Researcher: The target is the phenazine biosynthesis-like protein from Clostridioides difficile.

Target sequence: MKLHEMIFPEIMFIGIELSPQQTNLIGCVPIAVYSSRDLILLLNSEQEVINYKPNYTQLSKLTDWLGIIITAQGSNTDFVSRYFCPELDSGNPVTGSLHCNLIPYWSEKVEKRKMVAAQLSNRGGIIQCKLLRDNTVKISGKVVLFIQVTIKIDI

Starting minibinder: MTKRQLLMLKIAMRAAGKLLKRYEENGVDAELHPPALSRDEDGEDVVILSFEPKNDADEAIRIARDFVEEESGPENGMEMSVKPVLAIN

Co-folded model of the target and the binder:
Amino acid sequence: MKLHEMIFPEIMFIGIELSPQQTNLIGCVPIAVYSSRDLILLLNSEQEVINYKPNYTQLSKLTDWLGIIITAQGSNTDFVSRYFCPELDSGNPVTGSLHCNLIPYWSEKVEKRKMVAAQLSNRGGIIQCKLLRDNTVKISGKVVLFIQVTIKIDI
Amino acid sequence: MTKRQLLMLKIAMRAAGKLLKRYEENGVDAELHPPALSRDEDGEDVVILSFEPKNDADEAIRIARDFVEEESGPENGMEMSVKPVLAIN
Repeated sequence: MKLHEMIFPEIMFIGIELSPQQTNLIGCVPIAVYSSRDLILLLNSEQEVINYKPNYTQLSKLTDWLGIIITAQGSNTDFVSRYFCPELDSGNPVTGSLHCNLIPYWSEKVEKRKMVAAQLSNRGGIIQCKLLRDNTVKISGKVVLFIQVTIKIDI
Repeated sequence: MTKRQLLMLKIAMRAAGKLLKRYEENGVDAELHPPALSRDEDGEDVVILSFEPKNDADEAIRIARDFVEEESGPENGMEMSVKPVLAIN
């Protein structure tokens, strides 16, 4: 099996606190919350990530973010994650570069630059990750065909 | 990221959801990768959606072209194009 590598710039996120109204919408009790393009919820354990049940009606009311990432330290991996995007409506997971957002955070927490992550959705899997010295992120994967849709929106 | 750009991403993701549903209805297994915000040659924001077909790639391309033709237009406030792209580029 042949693996190819993709290199992405490091993606930064900022610790925040949710309002009481926002806290009621997420349906879990995170130990920390971060903001980027997506809302990032740090949970206490892999089991909490596995057991989380999204309420898309409530999550859609979190209008400051595109999607919601939940993550925790892994039981058999360095970290685990799941991703939810209310706009998708179908619950299909977004894969691939999602872990780029989490790599700098987990690299610091586990004090490793080479890490193994698990994406715990239906289409998930094990991903080998590396934070490079120039703070770019490397994910190993296969070369595949994409159907690229480019959209310009008049708003 | 601006509120306008976030709204663009949300609208694009709704469109992505519609295409994924059409893929499912036609037996095409496709994964959506994270959307990208980019700029066209005039410096205007565009959203790039990347779908990875797991089966029946030719059908996946045909469905996406039909979808784009149906959804693109000034009446919908969206200009869309589609092309197959190999790999990480």

All structures and binding changes discussed here are a computational model's predictions, not observations.

What happens with the binder replacements A12Q and V82L?

Modeller: A12 in helix 1 only grazes target I151 and I153, while V82 in strand 4 rests against target V149. The pair is strongly disfavored by the calculation, so the starting design remains the incumbent. No reliable pose emerges. The larger side chains may crowd the interface, but neither can be singled out.

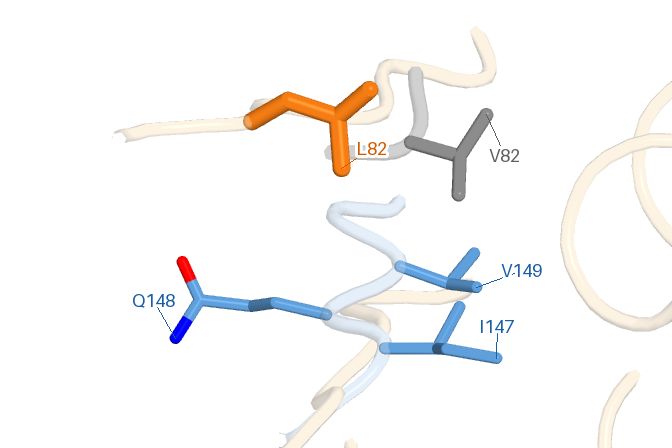
V82L overlaid on the earlier pose near target I147, Q148 and V149, with the old side chain gray, the new one orange and target residues blue. Each close-up shows one of several predicted models, with close polar atoms joined by dashes; a bond that most other predictions lack is treated as absent in the text.

Researcher: How about V46Y with G77H?

Modeller: V46 in strand 3 touches target T150 and K152, and loop residue G77 shares a backbone hydrogen bond with target D154. The calculation puts this variant level with the incumbent, which stays. Those contacts persist and histidine adds packing against D154, while binder M13 loses target L66.

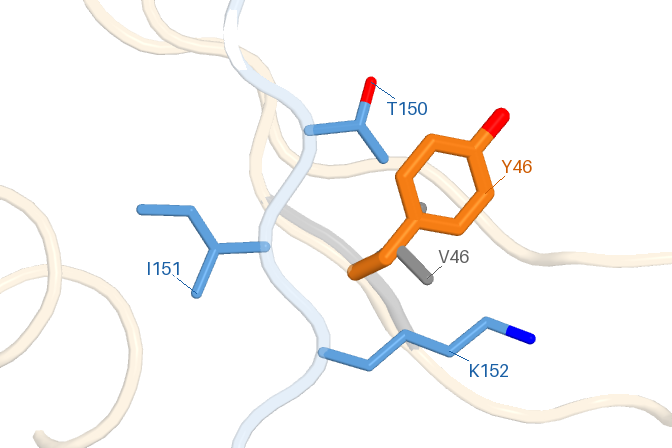
V46Y beside target T150, I151 and K152.

Researcher: And L86F with A87L, in strand 4?

Modeller: L86 lies against target L145, and the A87 backbone pairs with target V144. The result is a tie in silico, so neither is kept. Phenylalanine also reaches target V143 and leucine meets target F146, but extra hydrophobic contact here appears to bring little.

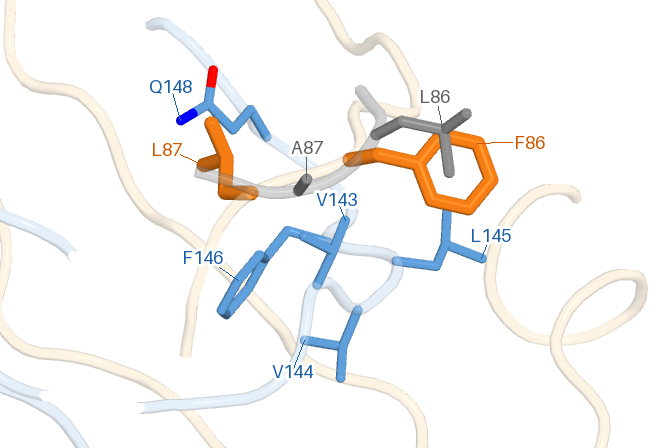
L86F and A87L along target V143 to F146.

Researcher: What does K10R do in helix 1?

Modeller: K10 hydrogen-bonds to the target's T63 backbone and touches its E87. Arginine underperforms in silico and is dropped. It keeps those contacts, adding a bond to the target's W65 backbone and a salt bridge with E87, so the contacts do not explain the loss.

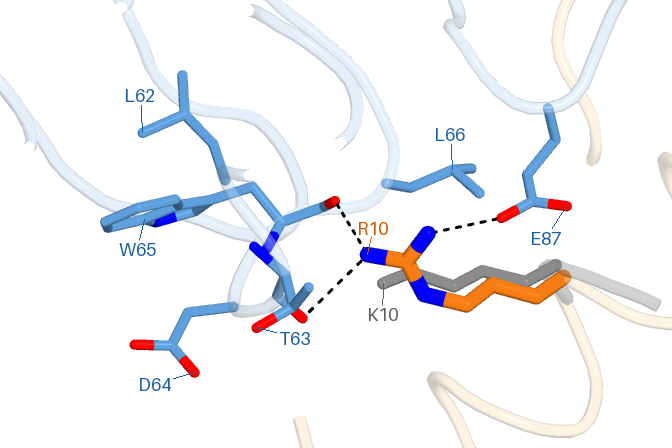
K10R among target T63, W65 and E87.

Researcher: Suppose the round combines E79L and V82I?

Modeller: In strand 4, E79 pairs with the backbone of target K152, and V82 touches target V149. The calculation has no real preference, and the incumbent stands. Leucine retains the pairing, which needs no glutamate side chain, and isoleucine contacts target I147 instead, plausibly an even hydrophobic trade.

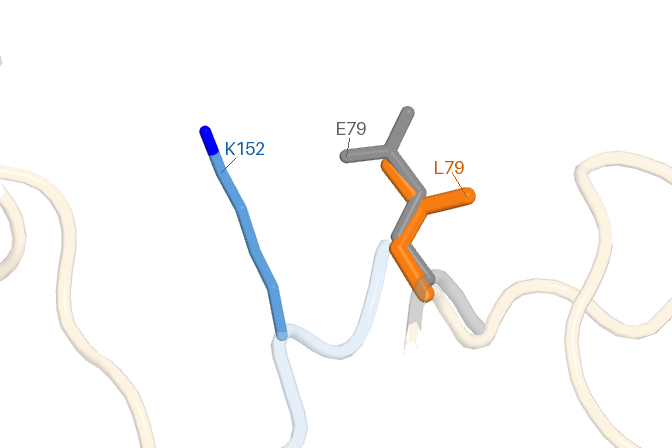
E79L next to target K152.

Researcher: What comes of M8V and S50L?

Modeller: M8 in helix 1 nestles against target I153 and I155, and S50 in strand 3 against target F146. This variant underperforms in silico by a wide margin and is discarded. It has no dependable pose to interpret. Valine's shorter reach and weaker helix preference could matter, as could leucine's bulk.

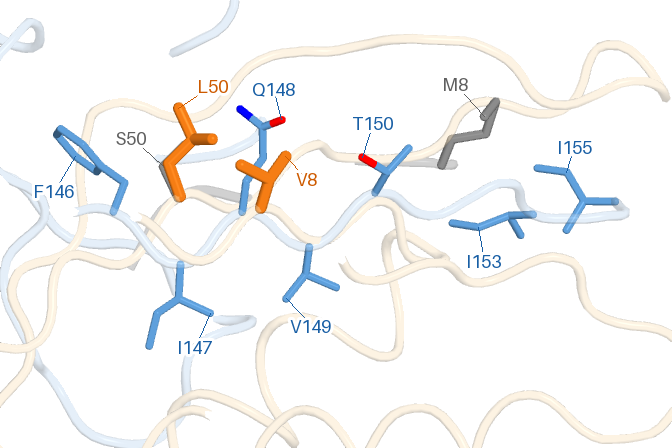
M8V and S50L overlaid on the earlier pose, near target F146, Q148, I153 and I155.

Researcher: How do V85G and I88A fare?

Modeller: Both are in strand 4, where V85 pairs with the target's F146 backbone and touches its Q148, and I88 contacts target M6. The calculation favors the pair, making this the new incumbent. Glycine keeps the backbone bond but loses Q148, and alanine still reaches M6. Smaller side chains may let the strand settle more easily, though their separate effects are unknown.

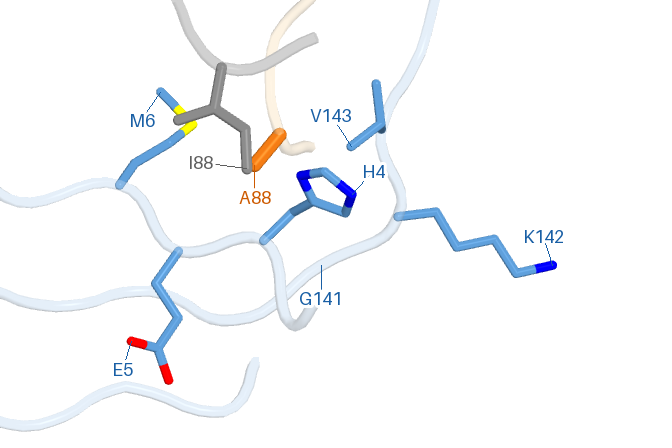
I88A near target H4, M6 and K142, with the old binder overlaid on the new pose.

Researcher: From that design, what about M13F and L49G?

Modeller: M13 in helix 1 sits among target L66, C85 and L88. L49 in strand 3 pairs with the target's V149 backbone and leans on its I151. The combination is heavily disfavored by the calculation and set aside. Phenylalanine keeps methionine's partners, while glycine holds the backbone bond but loses I151, and binder L6 loses target W65. Removing leucine probably leaves a gap and loosens the strand, although phenylalanine may contribute too.

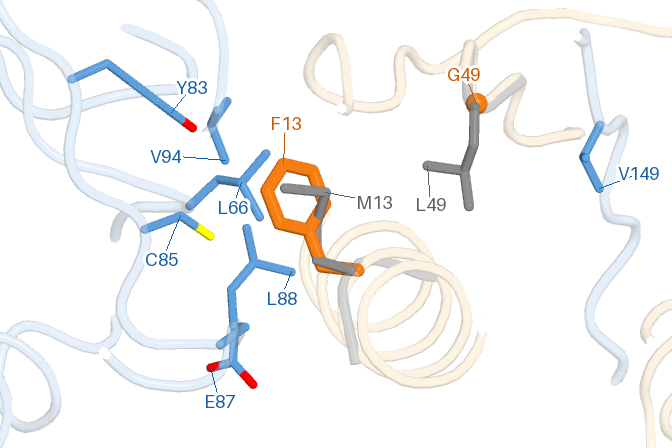
M13F and L49G with target L66, C85, L88 and V149.

Researcher: Does N89Q, at the binder's tail, change anything?

Modeller: N89 has a backbone bond with target K142 and touches target V144. Performance in silico is essentially unchanged, so asparagine stays. Glutamine merely brushes K142, suggesting that those terminal contacts count for little.

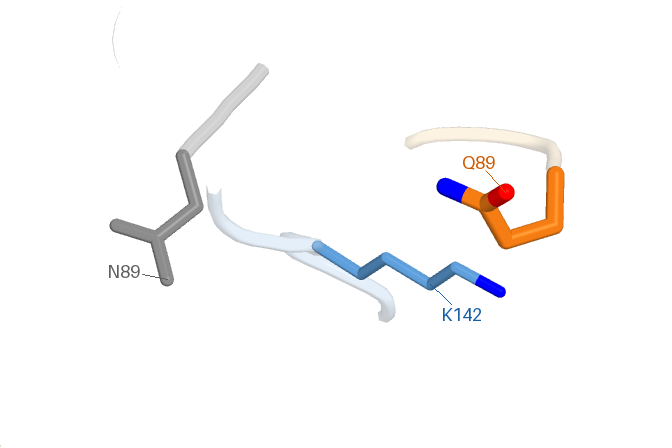
N89Q by target K142, with the old binder overlaid on the new pose.

Researcher: And P34S?

Modeller: In the incumbent, this loop proline rests on target V94 and L98. Serine outperforms it in silico and is carried forward. It hydrogen-bonds to target R37, and neighboring binder H33 gains a bond to target T95. A small hydroxyl side chain and a freer backbone may suit these polar partners better than a rigid ring does.

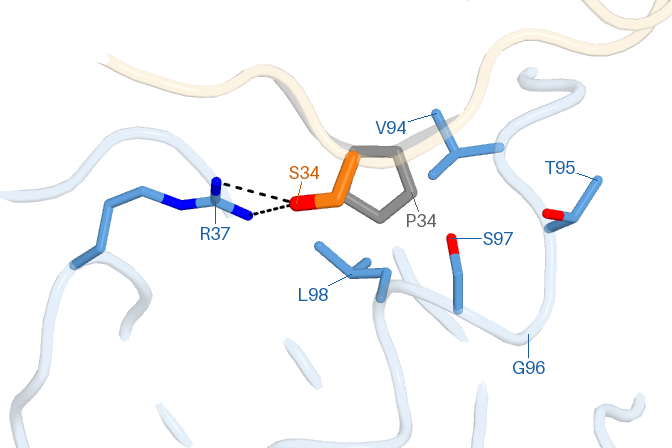
P34S among target R37, V94, T95 and L98.

Researcher: What follows from L7M and I11L in helix 1?

Modeller: L7 contacts target I155, and I11 target I153. The calculation rates the variant about equal, and it is not adopted. Both contacts survive, and binder M78 also meets I153. This patch seems to accept similarly sized hydrophobic residues.

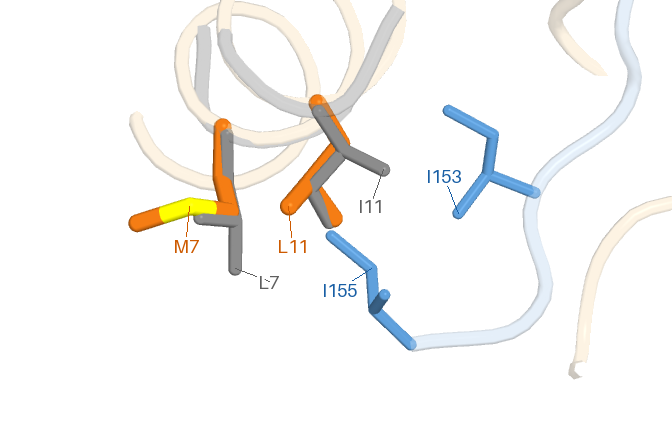
L7M and I11L against target I153 and I155.

Researcher: What about L49F with S50T?

Modeller: L49 has its backbone bond to target V149 and packing with target I151, while S50 touches target F146. Together the replacements underperform in silico, leaving the incumbent in place. All those contacts remain, and binder M13 gains target E87, so no lost contact explains it. Space along this strand may be tight.

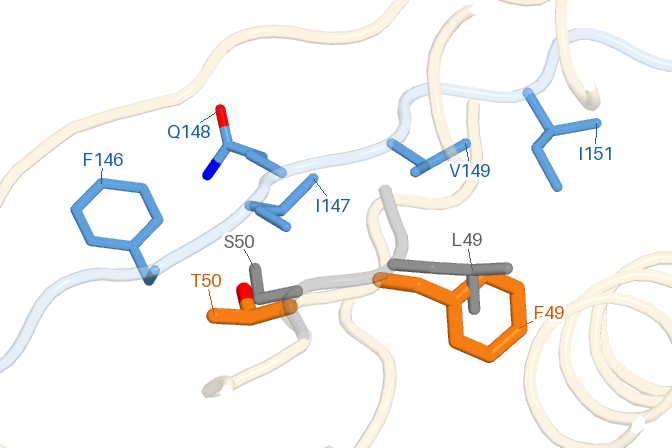
L49F and S50T facing target F146, V149 and I151.

Researcher: How does a round with E31S and N89R go?

Modeller: E31 in strand 1 lies against target T95 and R123, and N89 pairs with the backbone of target K142. It is a draw in silico, and neither is retained. Arginine preserves the pairing, while serine and the binder's A30 backbone both bond to R123, perhaps offsetting the lost packing.

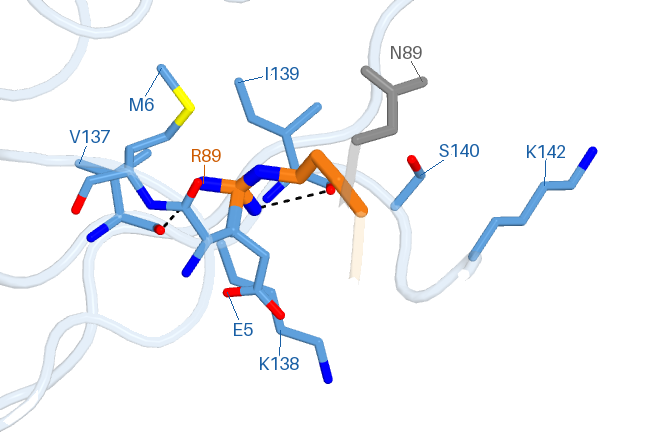
N89R near target E5, M6, S140 and K142.

Researcher: And F51Y, in strand 3?

Modeller: F51 pairs with the target's I147 backbone and presses against its V149. The calculation is indifferent, so phenylalanine stays. Tyrosine keeps both interactions, apparently because the ring does the same job, while binder A88 and N89 pick up target H4 and F146 respectively.

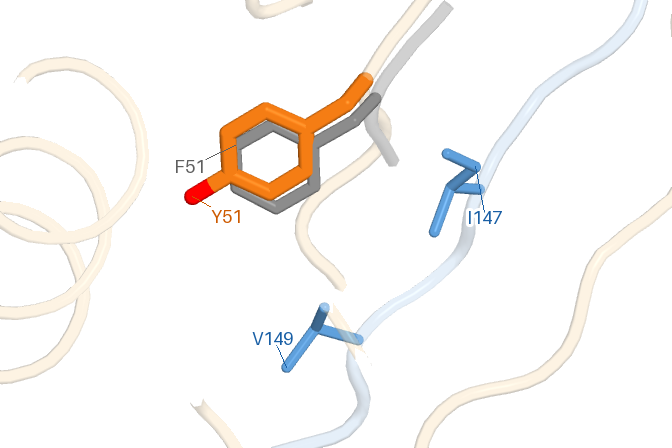
F51Y beside target I147 and V149.

Researcher: What is the effect of S34A plus E52L?

Modeller: S34 hydrogen-bonds to target R37, and E52 in strand 3 touches target V144. This pair is disfavored by the calculation and left behind. Alanine contacts target L98 instead of R37, and binder H33 loses its bond to target T95. Leucine adds target F146, and the binder's tail gains packing. Losing the serine hydroxyl is a plausible cause, given P34S, but E52L could share responsibility.

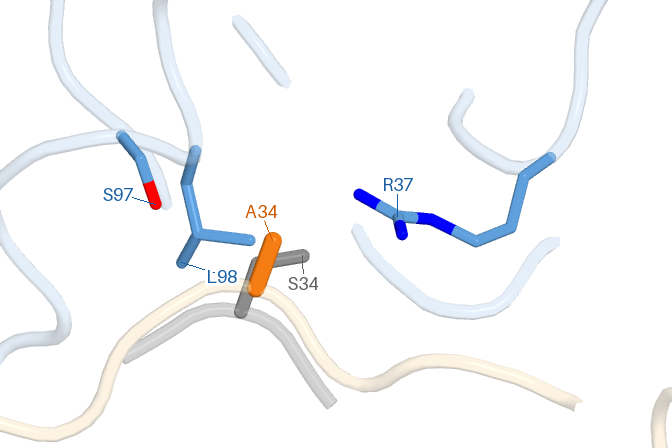
S34A with target R37, S97 and L98.

Researcher: How does V68L compare?

Modeller: V68 reaches target V149 from helix 2. In silico, leucine underperforms, so valine remains. Leucine still touches V149, but binder V82 no longer does, which suggests that the longer side chain displaces a neighbor.

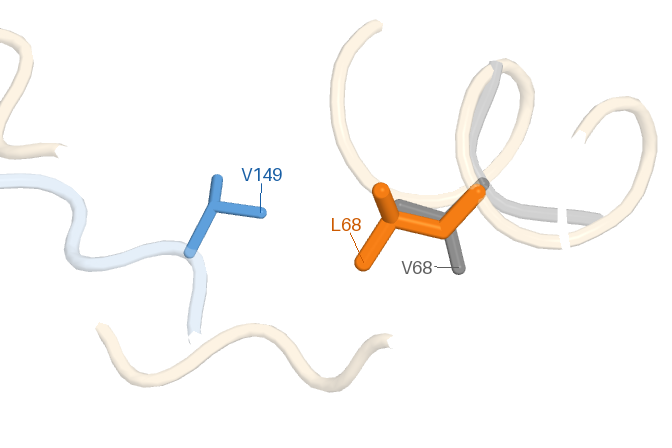
V68L against target V149.

Researcher: What happens with R14F and A60L?

Modeller: R14 in helix 1 forms a salt bridge with target E87, and A60 in helix 2 just skims target I147. The calculation disfavors the variant, and the incumbent holds. Phenylalanine cannot pair with the charge and scarcely reaches E87. Leucine packs against I147, but binder P53 loses that contact, and binder H33 and V82 lose theirs with target T95 and V149. Either the missing salt bridge or crowding could be responsible.

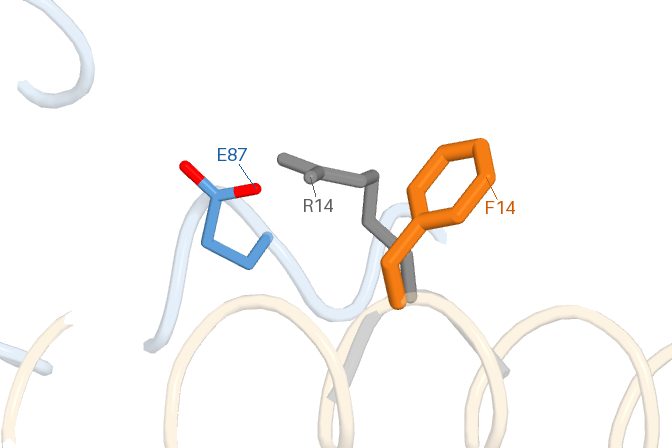
R14F near target E87.

Researcher: And D45I with G77P?

Modeller: D45 in strand 3 makes only glancing contact with target K152, and G77 pairs with the backbone of target D154. The variant outperforms the incumbent in silico and takes its place. Isoleucine still hardly touches K152, whereas proline packs against it and takes over its backbone pairing from binder E79. Binder R4 and S50 gain hydrogen bonds to target I155 and Q148, although binder D40 loses its salt bridge to K152 and H33 its bond to target T95. Proline may steady a shifted strand alignment, but its effect cannot be separated from that of D45I.

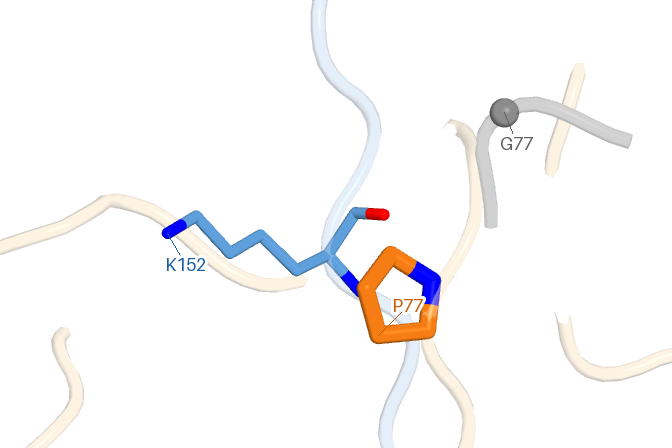
G77P at target K152, with the old binder overlaid on the new pose.

Researcher: Which design is best overall?

Modeller: The one carrying P34S, D45I, G77P, V85G and I88A, which the calculation strongly favors over the start.

Its sequence is: MTKRQLLMLKIAMRAAGKLLKRYEENGVDAELHSPALSRDEDGEIVVILSFEPKNDADEAIRIARDFVEEESGPENPMEMSVKPGLAAN

Its interface is confidently predicted, with strand 4 shifted by two residues from its starting alignment. Binder position 85, for example, now pairs with target V144 rather than F146.

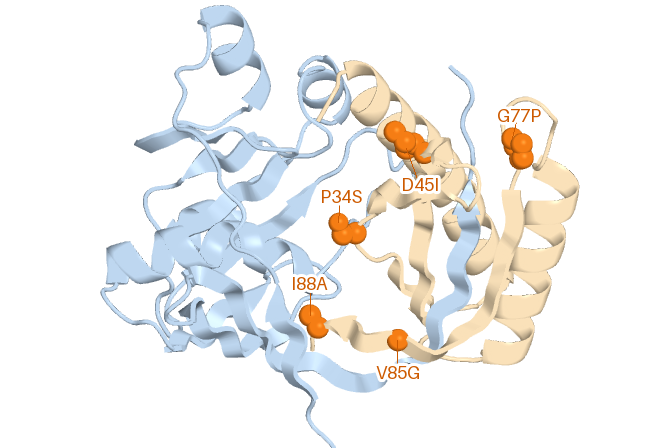
The whole final complex, with the target pale blue, the binder pale orange and side chains that differ from the start as orange spheres.

Researcher: So what does this target want from a binder?

Modeller: The predictions favor two binder strands flanking the target's C-terminal strand, with backbone bonds from binder 47, 49 and 51 on one side and the odd positions from 77 to 89 on the other. Hydrophobic binder residues at 7, 8 and 11 cover target I153 and I155, while leucine at 49, an aromatic ring at 51 and valine at 68 cover target V149 and I151. Binder L6 and M13 add packing around target W65 and L88.

On the binder's polar side, they favor serine at 34 facing target R37, lysine over arginine at 10, and probably arginine at 14 opposite target E87. Small residues at binder 85 and 88 are favored as a pair, as are I45 and P77.

The predictions argue against leucine at binder 68 and, less certainly because the replacements come in pairs, against stripping or enlarging 49, shortening 8, or adding bulk at 12, 50 and 60. They appear to reward side chains that fit the available space more than ones that simply add contacts.